Designing a minibinder against a Fic/DOC family protein from Tindallia californiensis

The surface this binder covers is mostly helical, with loops around its edges, and it mixes hydrophobic patches with histidines and charged side chains. It belongs to a Fic/DOC family protein from Tindallia californiensis, possibly a single domain of it, and the binder lays two helices across it in a 64-residue chain. All structures and binding outcomes here come from computational prediction, not measurement.

Target sequence: MGDILDPKIEENTNHHVTDVVNYIKGSQCATKRLRELPICNRLMKETHAILLKDVRGEEKNPGEFRRSQNWIGPSGSTLNTALYIPPNVEDMEEAMAGLEKFINEEDNLDSLIKIALIHYQFETIHPFLDGNGKIGRLLNNLFLMETGILRIDVKKNQRRVGSFLQCSIKCGK

Starting binder: NSERLETIVTFVILIMIIDLIIEILLNGPDDDSESDLLTFIIDIIDLLEMYRDEIERRKEEEEQ

Predicted complex (target, then binder):
């Protein structure tokens, strides 16, 4: 009760902690899932379900691509005032199918270019109602892991991330 | 090689930084900004630790 520095921060403290815990769990689960699945729409949806569990209620469709038009812009923006309008649902579904194929096809593209194209396409397609930024960043790390550019020891990685969170919580005193 | 790996990791970090900046510019700060920043920091730490582990692994393989 003695940690009230900003009323907004206090009111959302449980949501921030849940978001971070879910992100760590989702990232770890997605990393393990790469042993069974390539980077694909199913993997993204499974991870998204974990990320949004119990955070903003079920209205953000955890684990599902959006079924309505979205837009990007400052708070209070409408479809008519948005800075960017992603594809409609039908085009978004088609674009995500194309992206999934692009990620997994063999090509002669430089890895730097391929990572940038994957990230750019995902964010411009904007297939989720919420959490696109988190999934977009995770895709970069997953691509490096799946292609073998970076190899990961799941046990070692889990221990380090957990220790960081414990230290961050304690040092907040 | 090690130089190529360093370049790729640096580029990915740059992409993540630019993406975060663009998100803030387009949407403005909101209730989710702290969570986005914290998860971004986690992503950077994970990436840097994977990079360090990979460099150590390559060094061990060369010594054997």
């Amino acid at each position: 009760m003695g940690d009230i520095l900003d009323p907004k921060i206090e009111e959302n403290t449980n949501h921030h902690v849940t978001d971070v815990v879910n992100y760590i769990k989702g990232s770890q689960c997605a990393t393990k899932r790469l042993r069974e699945l390539p980077i694909c729409n199913r993997l993204m949806k499974e991870t998204h379900a974990i990320l949004l569990k119990d955070v903003r209620g079920e209205e953000k469709n955890p684990g599902e691509f959006r079924r309505s038009q979205n837009w990007i812009g400052p708070s209070g923006s409408t479809l008519n005032t948005a800075l960017y309008i992603p594809p409609n649902v039908e085009d978004m579904e088609e674009a995500m199918a194309g992206l999934e194929k692009f990620i997994n096809e063999e090509d002669n593209l430089d890895s730097l270019i391929k990572i940038a194209l994957i990230h750019y396409q995902f964010e411009t397609i904007h297939p989720f109602l919420d959490g696109n930024g988190k999934i977009g960043r995770l895709l970069n790390n997953l691509f490096l892991m799946e292609t073998g550019i970076l190899r990961i020891d799941v046990k070692k990685n889990q221990r380090r991330v957990g220790s960081f969170l414990q230290c961050s919580i304690k040092c907040g005193k | 090689n090690s130089e190529r790996l360093e370049t790729i990791v640096t580029f990915v970090i740059l992409i993540m930084i630019i993406d975060l900046i663009i998100e803030i510019l387009l949407n403005g700060p909101d209730d989710d900004s702290e969570s986005d920043l914290l998860t971004f920091i986690i992503d950077i730490i994970d990436l840097l630790e994977m990079y360090r582990d990979e460099i150590e692994r390559r060094k061990e393989e060369e010594e054997q």

Each round mutates the running best, which is initially the starting binder. Mutations always refer to binder residues.

Round 1 is D31E, in the loop between the helices, where D31 only grazes target H16 and R56. Relative to the running best, it is predicted to bind about the same. E31 brushes target N12, H15 and H16, so the longer acid apparently finds no firm partner either. It is not kept.

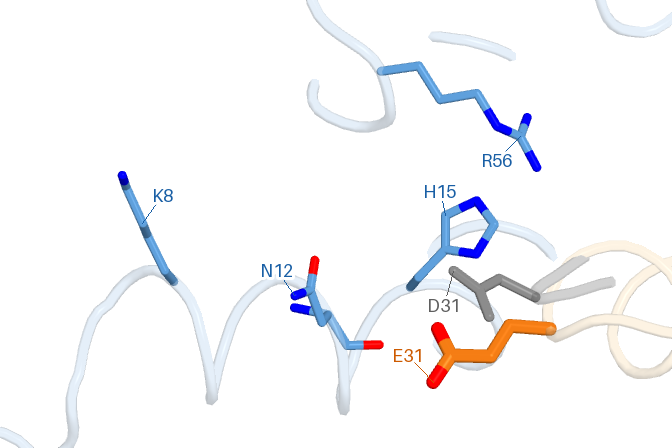
D31E near target K8, N12, H15 and R56, with the old side chain in gray, the new one in orange and target residues in blue. These views use one predicted model apiece and draw its polar contacts as dashes; some don't hold up in repeat predictions, and the text doesn't count them.

Round 2 is M50W, in the second helix, where M50 nestles against target N141, M145, L150 and I152. With this mutation, the binder is predicted to bind far less strongly, and it is dropped. Of those partners, W50 retains only M145. A flexible methionine can likely follow a hollow that a rigid indole cannot enter.

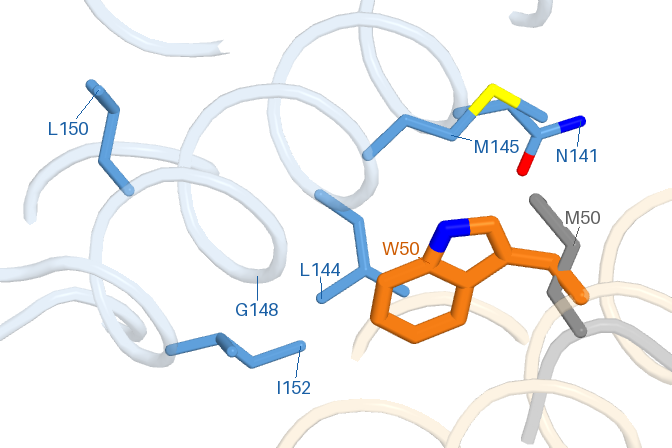
M50W with target N141, M145, L150 and I152.

Round 3 combines M50W with D53N. M50 occupies that same hollow, and D53 forms a salt bridge with target K156. The pair seems to diminish predicted affinity and is discarded. Neither new residue holds a steady target contact, so both the packing and the charge pair are gone. The contacts don't explain why the drop is smaller than with M50W alone.

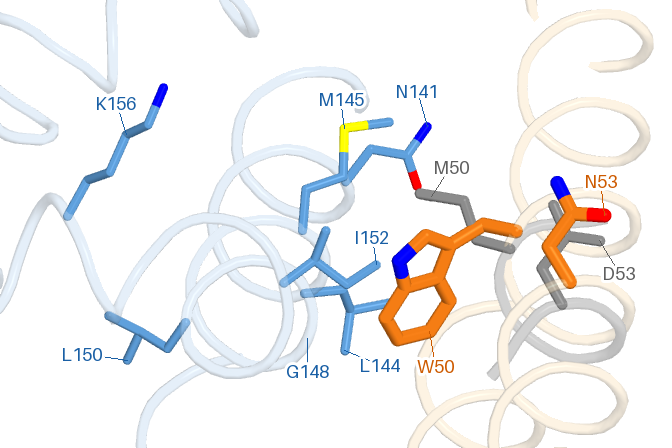
M50W and D53N with target M145, L150, I152 and K156.

Round 4 is I15T, in the first helix, where I15 rests on target A116 and H119. Relative to the running best, it is predicted to bind far worse, so I15 stays. T15 reaches H119 but loses A116, and several distant contacts disappear too. The smaller, more polar side chain probably underfills a spot that helps seat the binder.

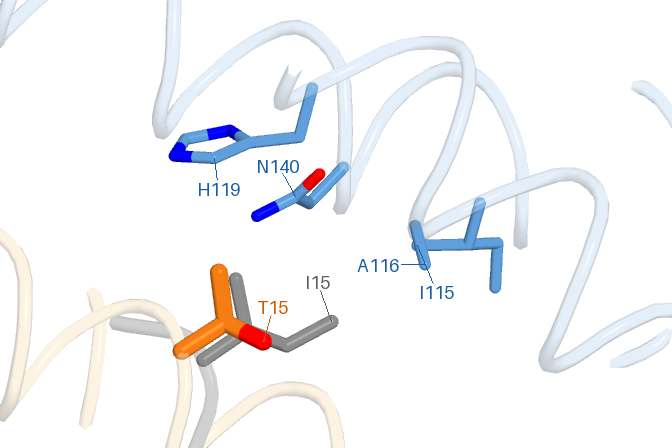
I15T with target I115, A116, H119 and N140.

Round 5 brings D36E and R52K, both in the second helix. D36 pairs with target K134, while R52 has no lasting target contact. The mutated binder is expected to bind about as strongly as before. E36 forms salt bridges with target K134 and R137, and K52 stays unengaged. Both swaps preserve charge, which may be why little changes. Neither is kept.

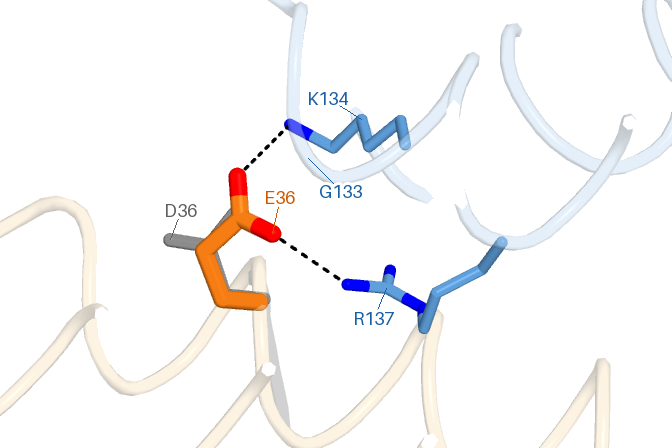
D36E with target G133, K134 and R137.

Round 6 tries D36E with L47F. D36 has its salt bridge to target K134, and L47, in the second helix, lightly touches target N141, L144 and L150. Together they seem to diminish predicted affinity sharply, and both are dropped. E36 now pairs with target R137. F47 presses on the residues leucine only skimmed, but binder M16, I42 and M50 each lose a contact. Since D36E was tolerated in round 5, the likelier cause is the ring crowding the interface.

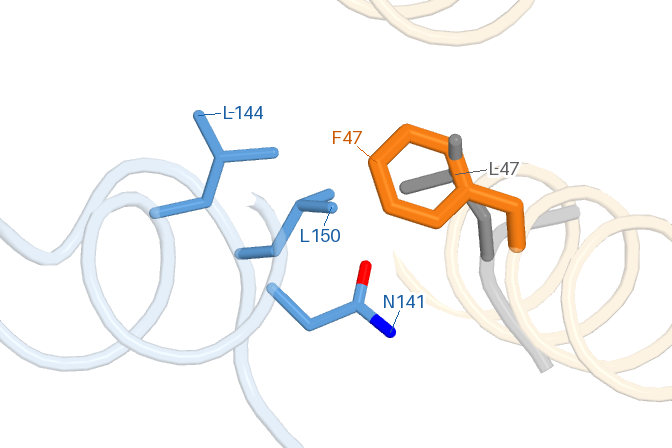
L47F with target N141, L144 and L150.

Round 7 is I42A with R57E, in the second helix. I42 lies against target Y23 and I24, and R57 against the like-charged target R151. Relative to the running best, this design is predicted to bind worse, and it is set aside. A42 touches target F164 instead of its old partners, while E57 gains a salt bridge with R151. The lost hydrophobic packing may outweigh the better charge match, though neither mutation is tested alone.

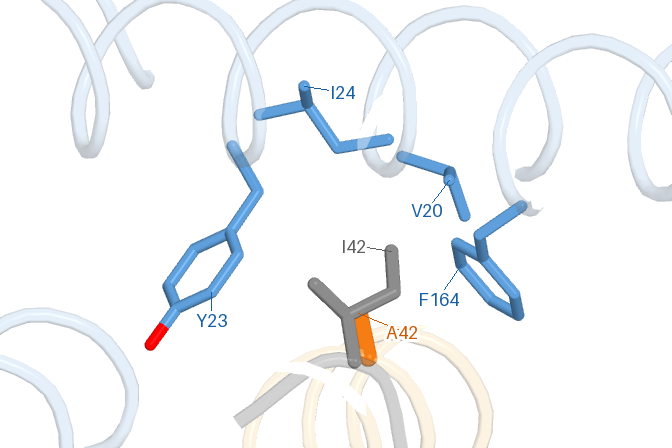
I42A with target V20, Y23, I24 and F164.

Round 8 is L47G, at the leucine that skims target N141, L144 and L150. This binder is predicted to bind much less strongly and is not kept. No reliable pose emerges, so its contacts cannot be read. Glycine removes hydrophobic bulk and tends to destabilize helices. Taken with round 6, this suggests that leucine's size supports the fold or fit despite its light target contact.

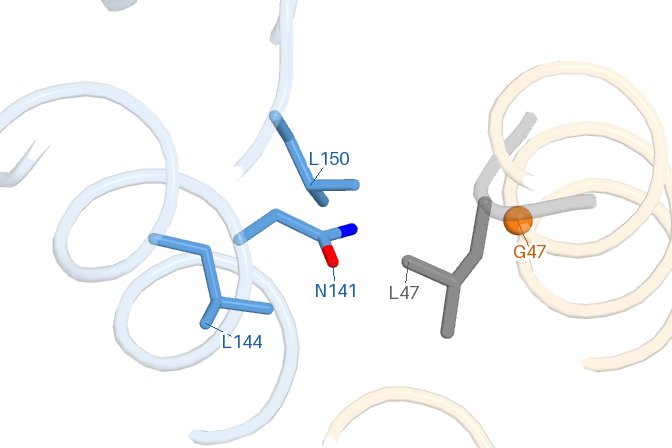
L47G with target N141, L144 and L150.

Round 9 is D43Q, in the second helix, where D43 hydrogen-bonds to target Y23 and forms a salt bridge with target R137. The mutation seems to enhance predicted affinity and becomes the running best. Q43 hydrogen-bonds to Y23, R137 and the backbone of target K134, and its own backbone bonds to target N141. Binder D19 and E23 now pair with R137, while binder T39 and F40 lose contact with it. The longer amide both donates and accepts hydrogen bonds, which likely suits this polar site while freeing the arginine for other acids.

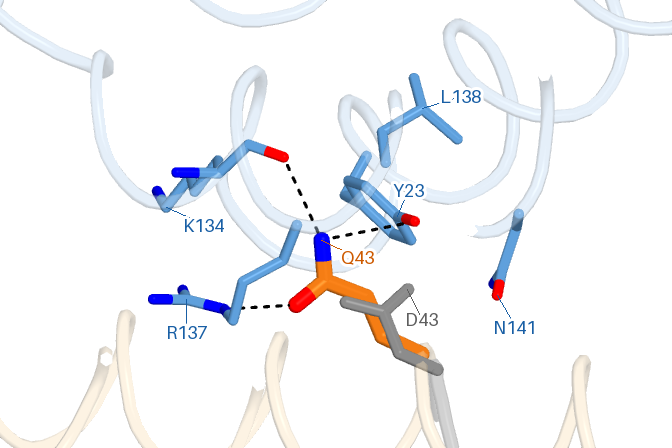
D43Q with target Y23, K134, R137 and N141.

Round 10 is E54Q with R57I, late in the second helix. E54 touches target L150 and pairs with target R151, against which R57 also lies. Relative to the running best, the double mutant is expected to bind worse and is dropped. Q54 keeps L150 but loses the salt bridge, and I57 hardly reaches R151. Removing a like charge apparently fails to repay the weaker hold on that arginine.

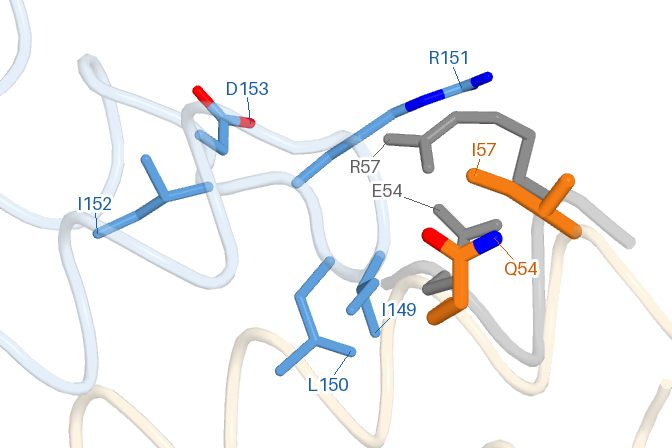
E54Q and R57I with target L150, R151 and I152.

Round 11 is V9A with E49I. V9, in the first helix, sits on target L150, and E49, in the second, now only grazes target N157 and R160. The result is expected to bind less strongly and is not kept. A9 has no steady target contact, I49 leans on R160, and binder Q43 loses its backbone bond to target N141. Either uncovering L150 or removing an acid beside an arginine could be responsible.

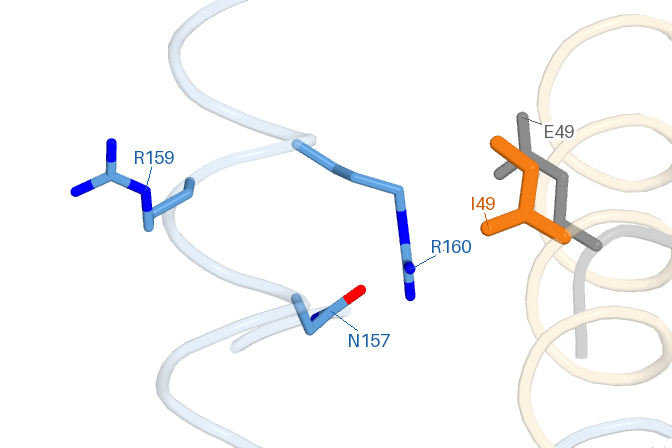
E49I with target N157, R159 and R160.

Round 12 is D31K, at the loop residue that now just brushes target H16. It seems to leave predicted affinity about intact, and D31 stays. K31 only grazes target N12. With glutamate and lysine both tolerated, this position appears too peripheral for charge to matter much.

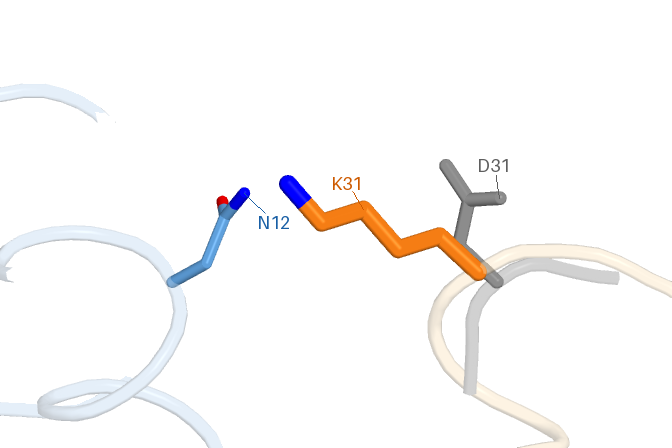
D31K with target N12.

Round 13 is I15S, again replacing the isoleucine on target A116 and H119. Relative to the running best, it is predicted to bind far worse and is discarded. S15 loses both partners and scarcely reaches target N140. As with threonine, a small polar side chain seems unable to replace the hydrophobic bulk.

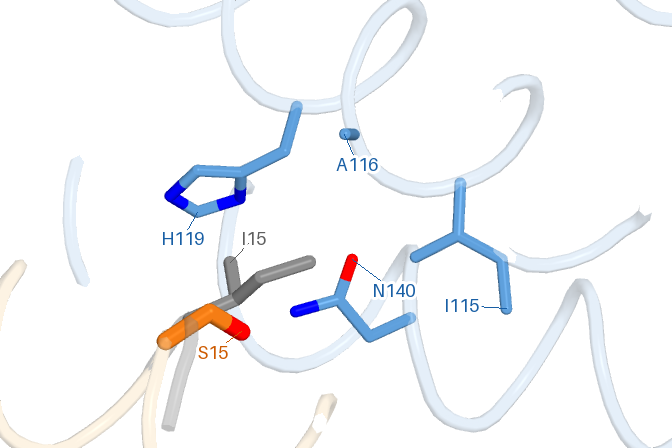
I15S with target I115, A116, H119 and N140.

Round 14 is R4H with S35L. R4, early in the first helix, pairs with target D110, and S35, early in the second, hydrogen-bonds to target D19 and K134. So mutated, the binder is predicted to bind less strongly, and neither change is kept. H4 hardly meets D110, and L35 has no stable target contact. Both polar attachments are lost, so either could account for the drop.

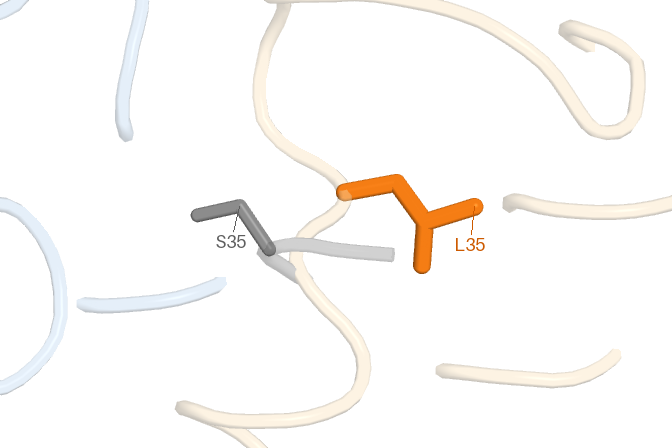
S35L, with the old binder laid onto the new pose and no target residue close enough to draw.

Round 15 is N27K with E34L. N27, at the end of the first helix, skims the target loop from I72 to S75, and E34, in the second, rests on target H16. The pair seems to enhance predicted affinity and joins D43Q in the running best. K27 lies against I72, and L34 keeps the H16 contact. Lysine's long hydrocarbon stem may suit the isoleucine, and leucine may cover the histidine ring while removing an acid from an acid-rich stretch. The credit cannot be divided here.

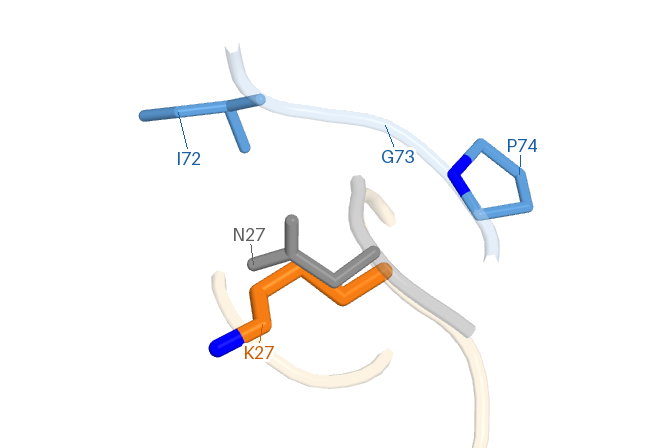
N27K with target I72, G73 and P74.

Round 16 is I45K with K59D, at second-helix positions with no steady target contact. Relative to the running best, it is expected to bind about the same and is not kept. The new residues are equally unengaged, which likely explains the tolerance.

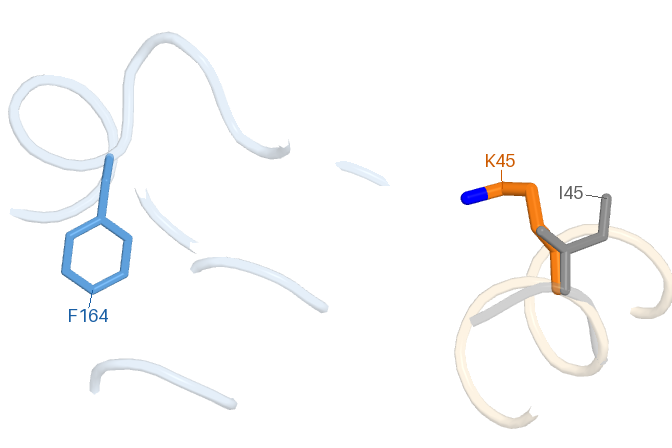
I45K with target F164.

Round 17 is S35N with L38V. S35 touches target H16 and hydrogen-bonds to target D19 and K134, while L38, about a turn along, covers target V20. This binder is expected to bind less strongly and is dropped. N35 keeps the hydrogen bonds but loses H16, and V38 hardly reaches V20. Looser packing is a plausible cause, from either mutation or both.

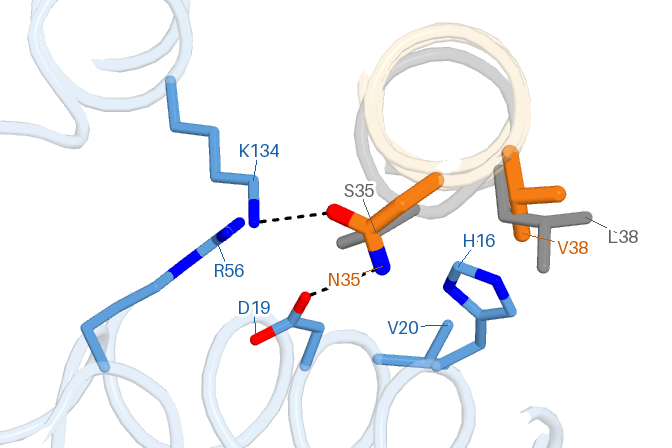
S35N and L38V with target H16, D19, V20 and K134.

Round 18 is D19S with K27N, in the first helix. Binder D19 hydrogen-bonds to target H119 and pairs with target R137, but sits near the like-charged target E123. K27 lies on target I72. The pair seems to leave predicted affinity roughly intact and is not kept. S19 retains the H119 bond while shedding both the salt bridge and the repulsion, which may cancel out. N27 again just skims the loop. That hints that E34L mattered more in round 15, though D19S could be masking a loss.

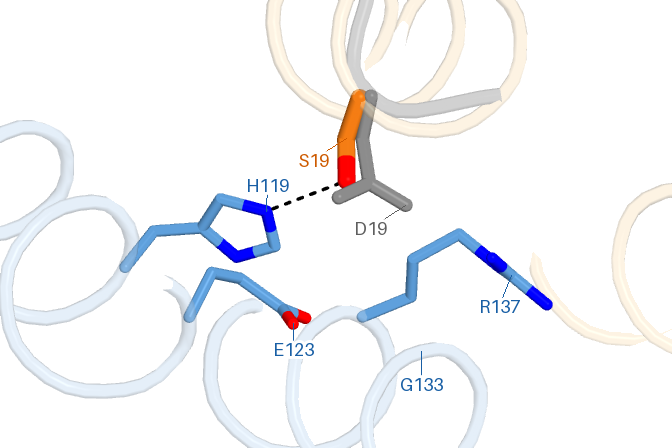
D19S with target H119, E123, G133 and R137.

The best design overall is the one from round 15, carrying N27K, E34L and D43Q. It is predicted to bind far better than the start, with a confidently modelled interface.

Final binder: NSERLETIVTFVILIMIIDLIIEILLKGPDDDSLSDLLTFIIQIIDLLEMYRDEIERRKEEEEQ

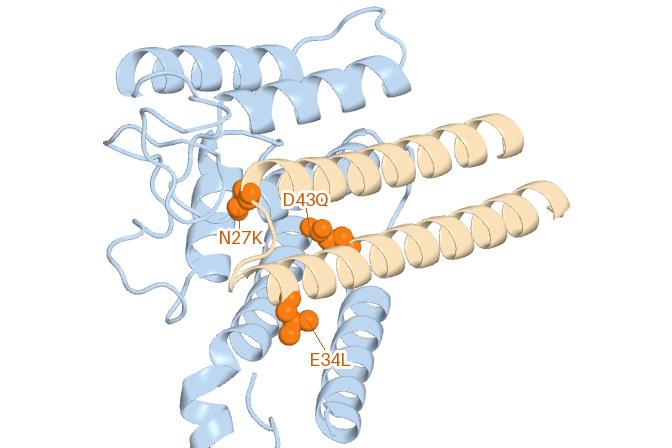
The final complex, with the target in pale blue, the binder in pale orange and side chains that differ from the start as orange spheres.

For this target, the predictions favor well-fitted hydrophobic side chains along both binder helices: isoleucine at 15 against target A116 and H119, flexible methionine at 50 by target M145, L150 and I152, and leucine at 47. Paired mutations suggest, less firmly, keeping binder V9, L38 and I42. Among polar positions, the predictions favor glutamine at 43 between target Y23 and R137, and more tentatively serine at 35, arginine at 4 facing target D110, and an acid at 54 facing target R151. Leucine at 34 and lysine at 27 are favored as a pair, while binder positions 31, 45, 52 and 59 look tolerant. The predictions disfavor small polar residues at 15, tryptophan at 50, glycine and probably phenylalanine at 47, and giving up existing packing for an extra salt bridge.